# A nanobody against a Streptosporangiales anti-sigma factor antagonist

Target, the anti-sigma factor antagonist: MTLIDTAPLGGATASAPAGSALTLIHLCGDIDIFTTSQLRQRLLDALDYSTGLLVLNLSQVTFCGAGGLGVLIGVQGRARARGITLALTGVPLRVARLLRITGLDRRLPIMA

Starting nanobody, numbered sequentially along its chain: QVQLQESGGGLVQPGGSLRLSCAASGFTFDNYLDSWVRQAPGEGREWVSSIASRSGSTYYADSVKGRFTIARDNVKNTLYLLMDSLKSDDTAVYYCARMDLDRPGRDSWGQGTQVTVSS

Computed backbone of the complex, before any changes:
Amino acid sequence: MTLIDTAPLGGATASAPAGSALTLIHLCGDIDIFTTSQLRQRLLDALDYSTGLLVLNLSQVTFCGAGGLGVLIGVQGRARARGITLALTGVPLRVARLLRITGLDRRLPIMA
Amino acid sequence: QVQLQESGGGLVQPGGSLRLSCAASGFTFDNYLDSWVRQAPGEGREWVSSIASRSGSTYYADSVKGRFTIARDNVKNTLYLLMDSLKSDDTAVYYCARMDLDRPGRDSWGQGTQVTVSS
């Protein structure tokens, strides 16, 4: 029961180098103990194709439990080790409040 | 689709400064991230800095923090990168890009401008 969409890599026209320095991925549905393993693997795969900035759009996430936050922090650690910045956008108000209360908004920048 | 064109690159000595410009024209969406990305010869693309359209918040790679400043002039629809304290490691082609934060795969890229830092 995982509704996780992976954004296509941006199309390049002239002289674009291989790989993706800017990546946007939409997440959707519930992020809970039943979906965290698939989410983790999808995000780790995205890190393999990213060279700079990976942005996760959470606008269609309906629920994010403690397991989901744990996945994001773990992936953030992996991203940092590779010189990749992990960031969030479209964060629902309830999720943003949870990030603030836990202090995790200081580790996961919210862009826009 | 927005069209992006960089300018302002050139040859500069270590410790010098440059200002890059990226003029945007054409239709654009409301919620986007403007970014500078650079590519040194024989290397992959490296993210340098971004500015968000709605909040105006700025973000920097660790390698450029304190030396580079990203800014945007909404009247001129122009993105800037002010580069101070330049080092030889900053030598690269610099691209500007606009990414739709709401829809994946909607990136627009400029053609790049060369920055060379050499004694």

All structures and binding effects were predicted by computation, and none was measured.

## CDR2 and the target's strands

Round 1 introduced Ala52Phe in the binder's CDR2. Per the model, it probably boosted affinity, and it became the running best. Alanine had only grazed target Ala112, whereas the ring lay against target Val55 and Thr89, plausibly covering their nonpolar surfaces. The binder also shifted, gaining contacts with target Leu9, Ala21 and Leu24 but losing others, including its Tyr59 hydrogen bond to the target Ile110 backbone.

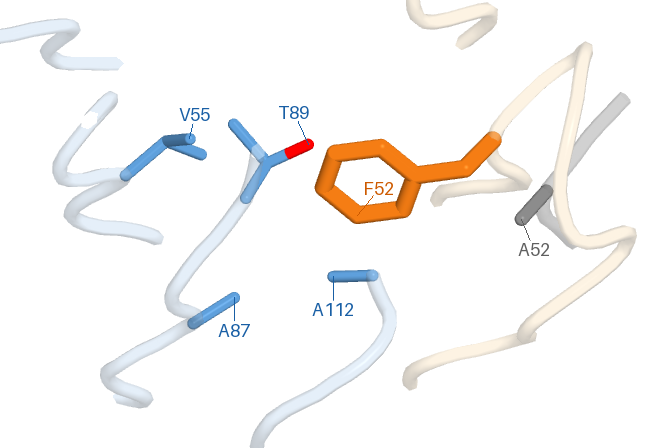
Ala52Phe, with the old side chain gray, the new one orange, and target Val55, Ala87, Thr89 and Ala112 blue. In every panel, a dashed line is a polar contact in that particular model; the description keeps to bonds found in a majority of the models.

Round 2 paired Phe52Met with Leu101His in CDR3. Following these mutations, the predicted complex was far less stable, and both were dropped. Methionine left target Val55 and Thr89 for Met111. Histidine added hydrogen bonds to target His26 and Thr89 but gave up Leu24. The polar gains may not have repaid the lost packing, though neither mutation was tested alone.

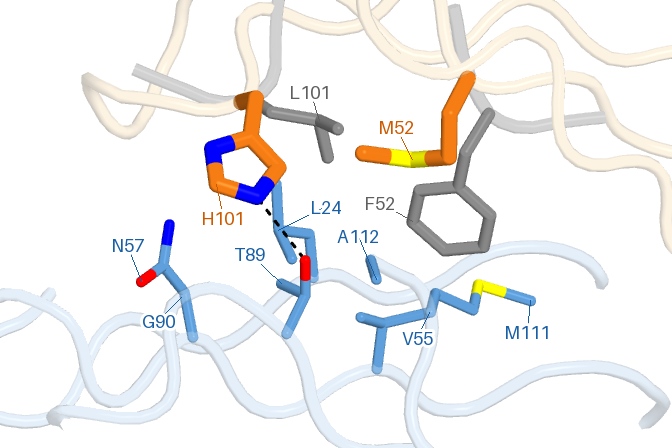
Leu101His and Phe52Met with target Leu24, Val55, Asn57, Thr89, Gly90, Met111 and Ala112.

## CDR1 and its surroundings

Round 3 tested Ser35Met in CDR1. It left the nanobody a far weaker predicted binder and was discarded. Methionine met target Leu22 as serine had, but the binder moved, and its framework Val37 and Trp47 lost hold of that leucine. The longer side chain probably crowded the site.

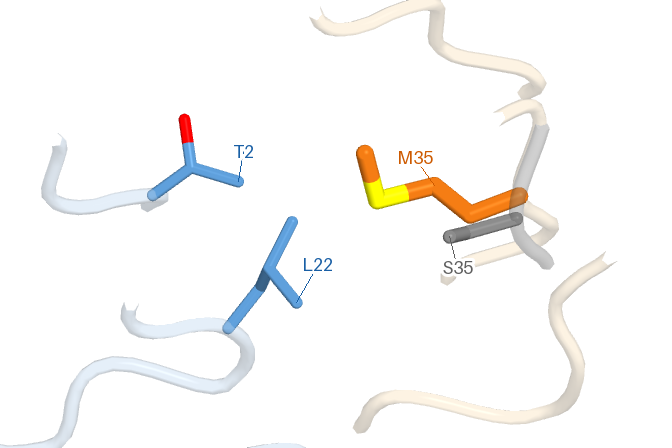
Ser35Met with target Thr2 and Leu22.

Round 4 combined Ser35Leu with Ser55Phe in CDR2. Per the model, the pair probably lowered affinity sharply, so it was dropped. Leu35 still touched target Leu22, but binder Val37, Trp47 and Trp109 all lost it as the pose changed. Phe55 only brushed target Met111 and Ala112, where serine had rested against Ala112. Crowding at position 35 again seemed likely, although Phe55 may have contributed.

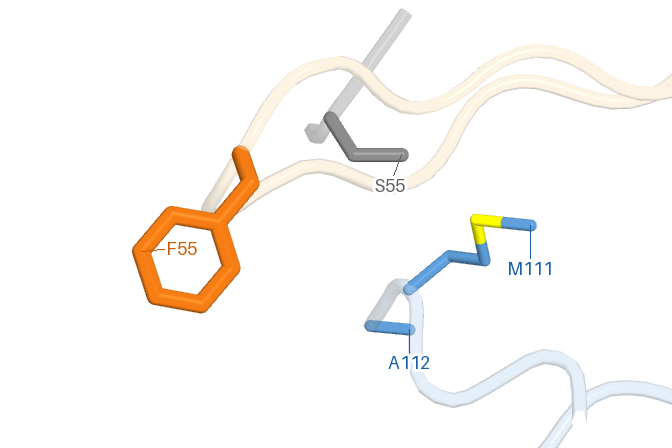
Ser55Phe with target Met111 and Ala112.

Round 5 introduced Leu33Asp in CDR1. Following it, the modelled complex was far less stable, and leucine stayed. Leucine had lightly touched target Leu53 and Val55, while the variant could not be placed reliably. A charge beside these hydrophobic residues may have been costly to strip of water.

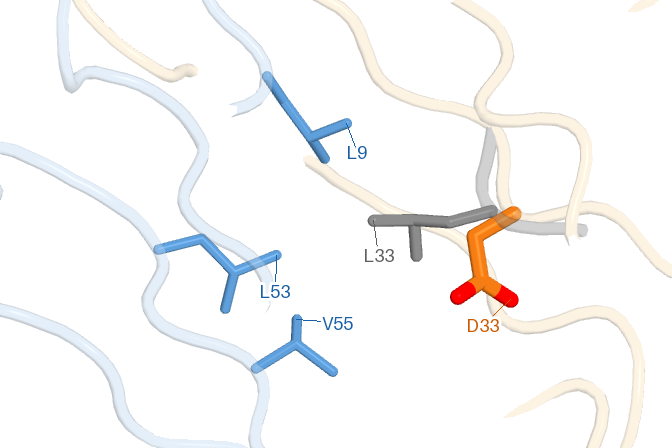
Leu33Asp superimposed on the earlier pose, with target Leu9, Leu53 and Val55.

## CDR2 and the target's C-terminus

Round 6 tested Ser55Gly. It left the nanobody about as good a predicted binder and was not adopted. Contact with target Ala112 became marginal, suggesting that the serine side chain supplied little.

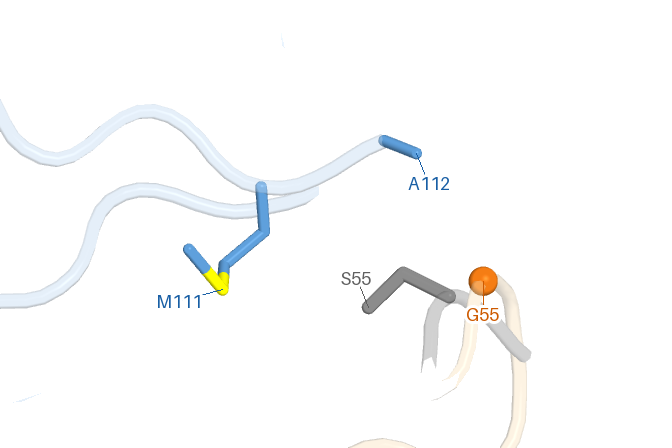
Ser55Gly with target Met111 and Ala112.

Round 7 introduced Phe52Gly. Per the model, it probably did little to affinity, and Phe52 stayed. Packing against target Val55 and Thr89 vanished with the ring. The binder resettled, losing contacts with target Ala21, Leu22 and Leu24, but its Leu33 and Trp47 reached target Met111 and its Ser55 formed a backbone hydrogen bond with target Ala112. This alternative fit may have compensated.

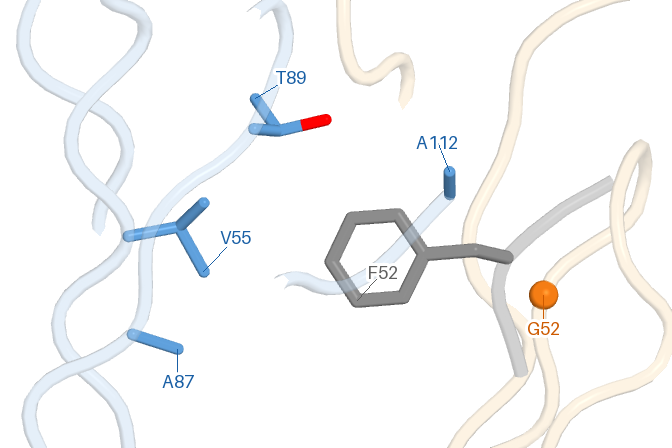
Phe52Gly with target Val55, Ala87, Thr89 and Ala112.

Round 8 tested Phe52Ile. Following it, the predicted complex was less stable, and it was rejected. Isoleucine lay against target Met111 instead of Val55 and Thr89. In the altered pose, binder Ser35 and Trp47 both lost target Leu22, a loss that new contacts elsewhere apparently did not offset.

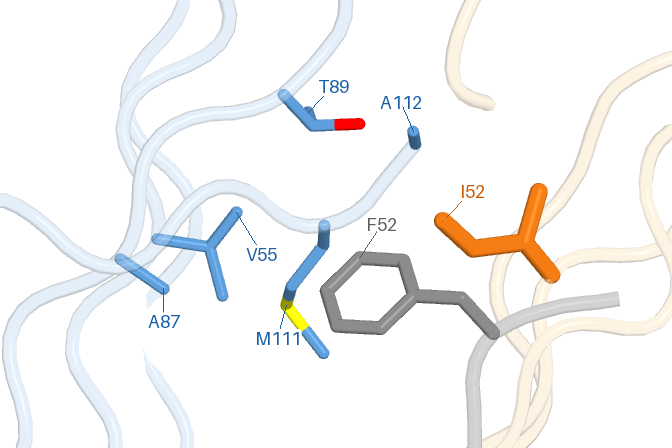
Phe52Ile with target Val55, Ala87, Thr89, Met111 and Ala112.

## CDR3

Round 9 introduced Asp107Ile. It left the nanobody a stronger predicted binder and joined Phe52 in the running best. Aspartate had rested against target Leu9, whereas isoleucine only grazed target Asp5, and binder Trp109 lost target Leu22. These contacts did not explain the gain.

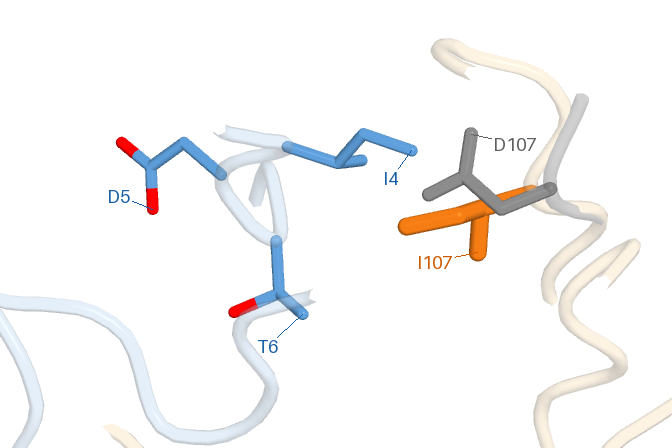
Asp107Ile with target Ile4, Asp5 and Thr6, the earlier binder superimposed on the variant's pose.

Round 10 tested Asp102Ser. Per the model, it probably lowered affinity, and it was dropped. Aspartate had lightly touched target His26 and Asn57, while serine made no consistent contact.

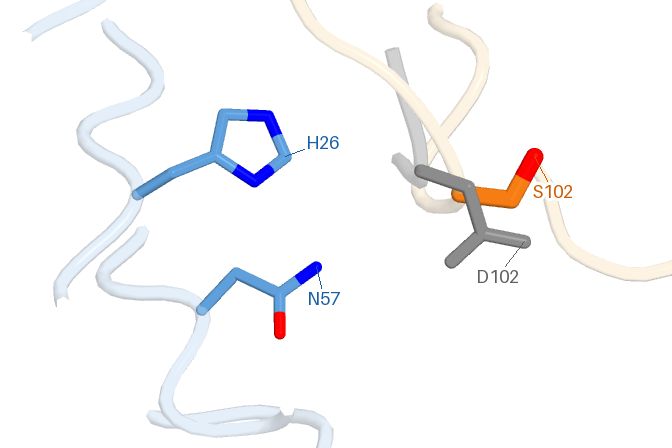
Asp102Ser with target His26 and Asn57.

Round 11 tried Asp102Phe. Following it, the computed complex was less stable, so aspartate stayed. The ring only skimmed target His26. With both a smaller and a larger replacement disfavored, the carboxylate may have suited this polar patch or supported the loop's shape.

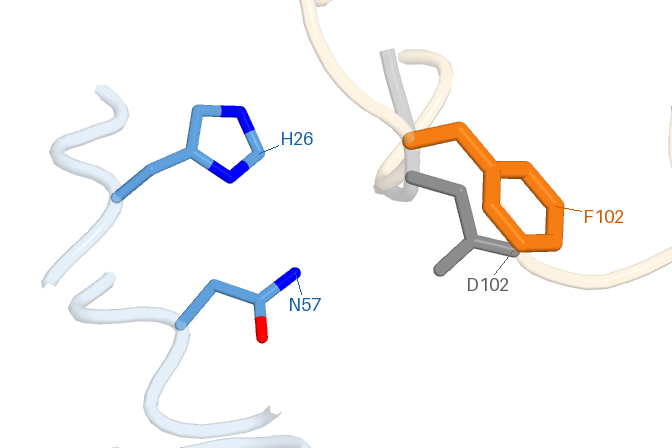
Asp102Phe with target His26 and Asn57.

Round 12 introduced Leu101Val. It left the nanobody a weaker predicted binder and was discarded. Valine kept the backbone hydrogen bond to target Asn57 and added one to His26, but no longer reached target Leu24. Leucine's longer hydrophobic reach seemed worth more than the extra bond.

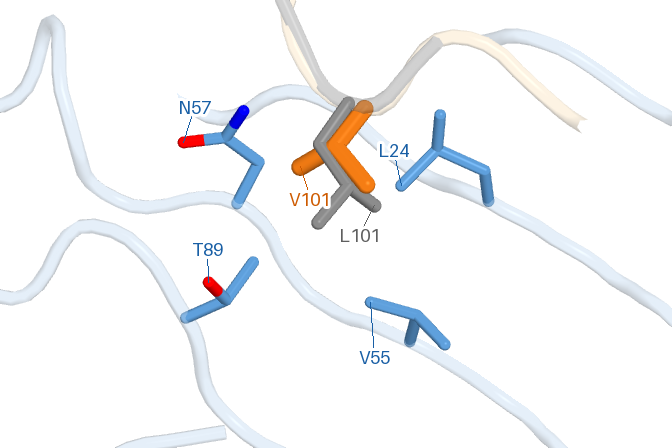
Leu101Val with target Leu24, Val55, Asn57 and Thr89.

Round 13 combined Met99Leu and Leu101Trp. Per the model, they probably lowered affinity greatly, and neither was kept. Met99 had covered target Leu22 and Leu24, with Leu101 sharing the latter. The variant had no dependable pose, so overcrowding by tryptophan or a poor fit of the branched leucine remained conjecture.

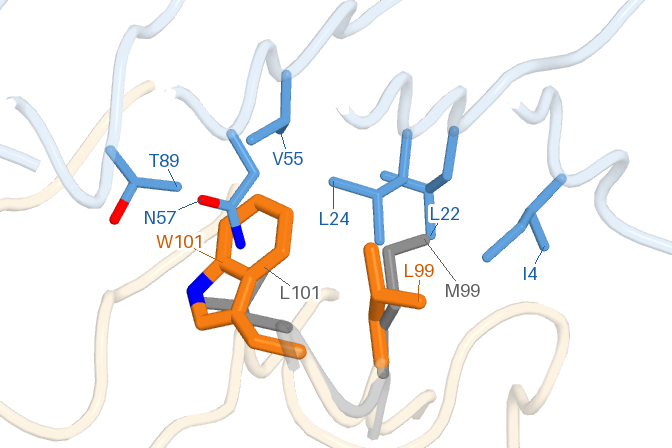
Leu101Trp and Met99Leu superimposed on the earlier pose, with target Ile4, Leu22, Leu24, Val55, Asn57 and Thr89.

## Across the CDR loops

Round 14 paired Asn31Asp in CDR1 with Pro104Asp in CDR3. Following these mutations, the predicted complex was about equally stable, and the running best stood. Position 31 made no lasting contact in either form, and position 104 lost target Ile4. New contacts elsewhere, including a backbone hydrogen bond from binder Arg103 to target His26, may have balanced that loss.

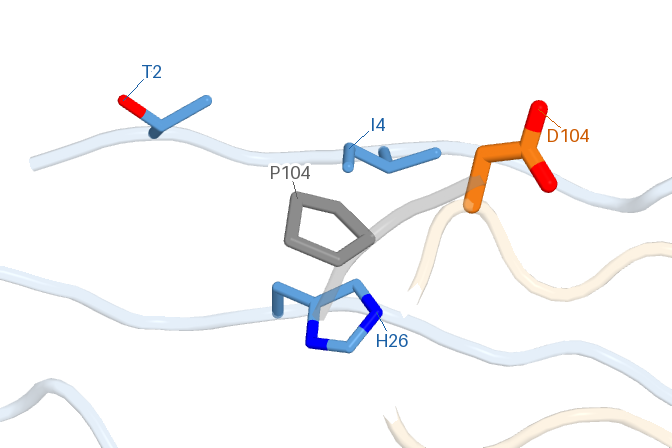
Pro104Asp with target Thr2, Ile4 and His26.

Round 15 combined Tyr59Phe in CDR2 with Gly105Asn in CDR3. They left the nanobody a comparable predicted binder and were not retained. Phe59 kept target Thr85 and Ala87 and added Pro109 and Met111, while position 105 traded a faint touch on target Ile4 for one on Pro8. The tyrosine hydroxyl appeared dispensable here.

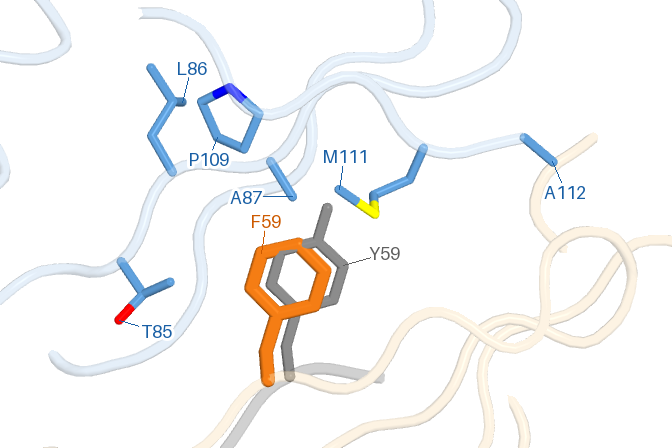
Tyr59Phe with target Thr85, Leu86, Ala87, Pro109, Met111 and Ala112.

Round 16 tested Leu33Phe. Per the model, it probably left affinity about unchanged, and leucine stayed. The ring sat more fully against target Leu53 and Val55, and binder Leu101 gained target Thr89, but binder Met99 lost target Leu22. Position 33 seemed to accept either hydrophobic residue, unlike aspartate.

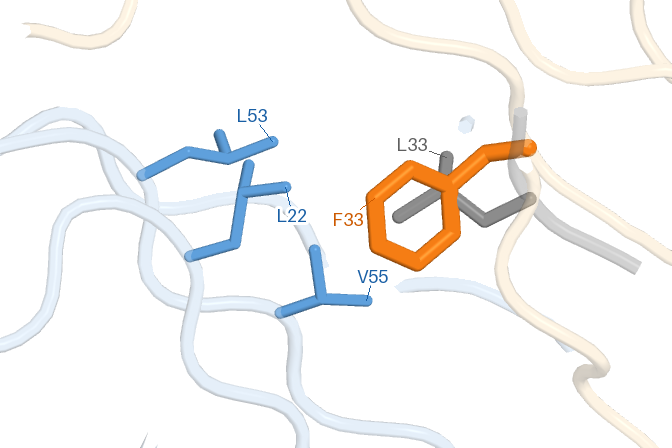
Leu33Phe with target Leu22, Leu53 and Val55.

Round 17 paired Leu101Arg with Arg103Glu in CDR3. Following them, the modelled complex was far less stable, and both were dropped. Leu101 had covered target Leu24, and Arg103 had brushed target His26. No trustworthy pose emerged for the variant. A charge facing that leucine was a plausible cause, but could not be separated from the charge reversal at 103.

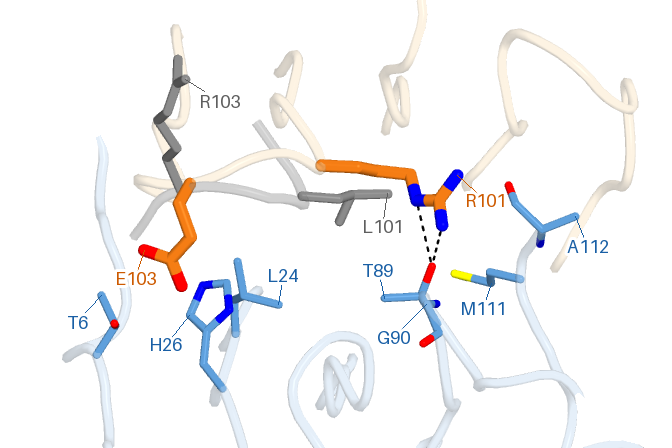
Leu101Arg and Arg103Glu superimposed on the earlier pose, with target Thr6, Leu24, His26, Thr89, Gly90, Met111 and Ala112.

Round 18 combined Tyr59Leu in CDR2 with Asp100Leu in CDR3. They left the nanobody a stronger predicted binder, and both entered the running best. Position 59 moved from target Thr85 and Ala87 to the more hydrophobic Leu53 and Met111, while position 100 still only grazed target Leu24. Binder Phe52 lost target Val55 and Ala87, and binder Met99 lost target Leu22. Better nonpolar matching at 59 or removal of charge at 100 could have helped, but neither was isolated.

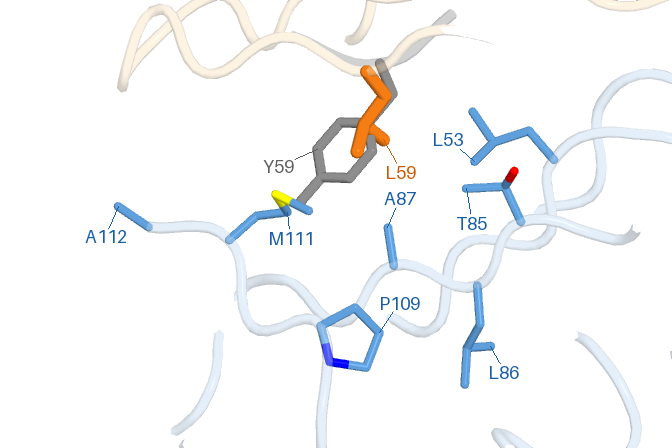
Tyr59Leu with target Leu53, Thr85, Leu86, Ala87, Pro109, Met111 and Ala112.

## The whole interface

The best design carried Ala52Phe, Tyr59Leu, Asp100Leu and Asp107Ile. It was predicted to bind far better than the starting nanobody, with a confidently modelled interface.

Final sequence: QVQLQESGGGLVQPGGSLRLSCAASGFTFDNYLDSWVRQAPGEGREWVSSIFSRSGSTLYADSVKGRFTIARDNVKNTLYLLMDSLKSDDTAVYYCARMLLDRPGRISWGQGTQVTVSS

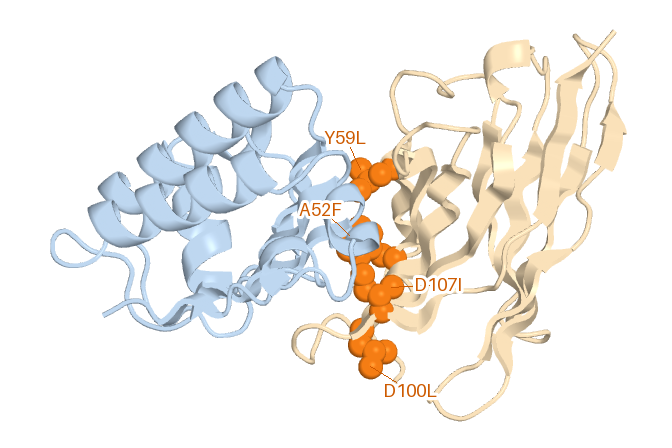
The final complex, with the target pale blue, the binder pale orange and the mutated side chains as orange spheres.

The predictions favored hydrophobic coverage of the target's strands. Target Leu22 was held by binder Ser35, Val37, Trp47 and Ile107, and a small residue at 35 appeared to preserve that arrangement. Binder Met99 and Leu101 covered target Leu24, with leucine the best residue tried at 101, while the CDR3 backbone hydrogen-bonded to target His26 and Asn57. In CDR2, Phe52 met target Thr89 and Met111, although glycine had done about as well in a different pose. Binder Leu59, against target Leu53 and Met111, was favored together with Leu100.

The predictions disfavored bulk at binder position 35, aspartate at 33, isoleucine at 52 and shortening Leu101 to valine. Combinations placing histidine, tryptophan or arginine at 101 also fared badly. Removing acidic residues was no general rule: the favored design had hydrophobic side chains at 100 and 107, but kept aspartate at 102.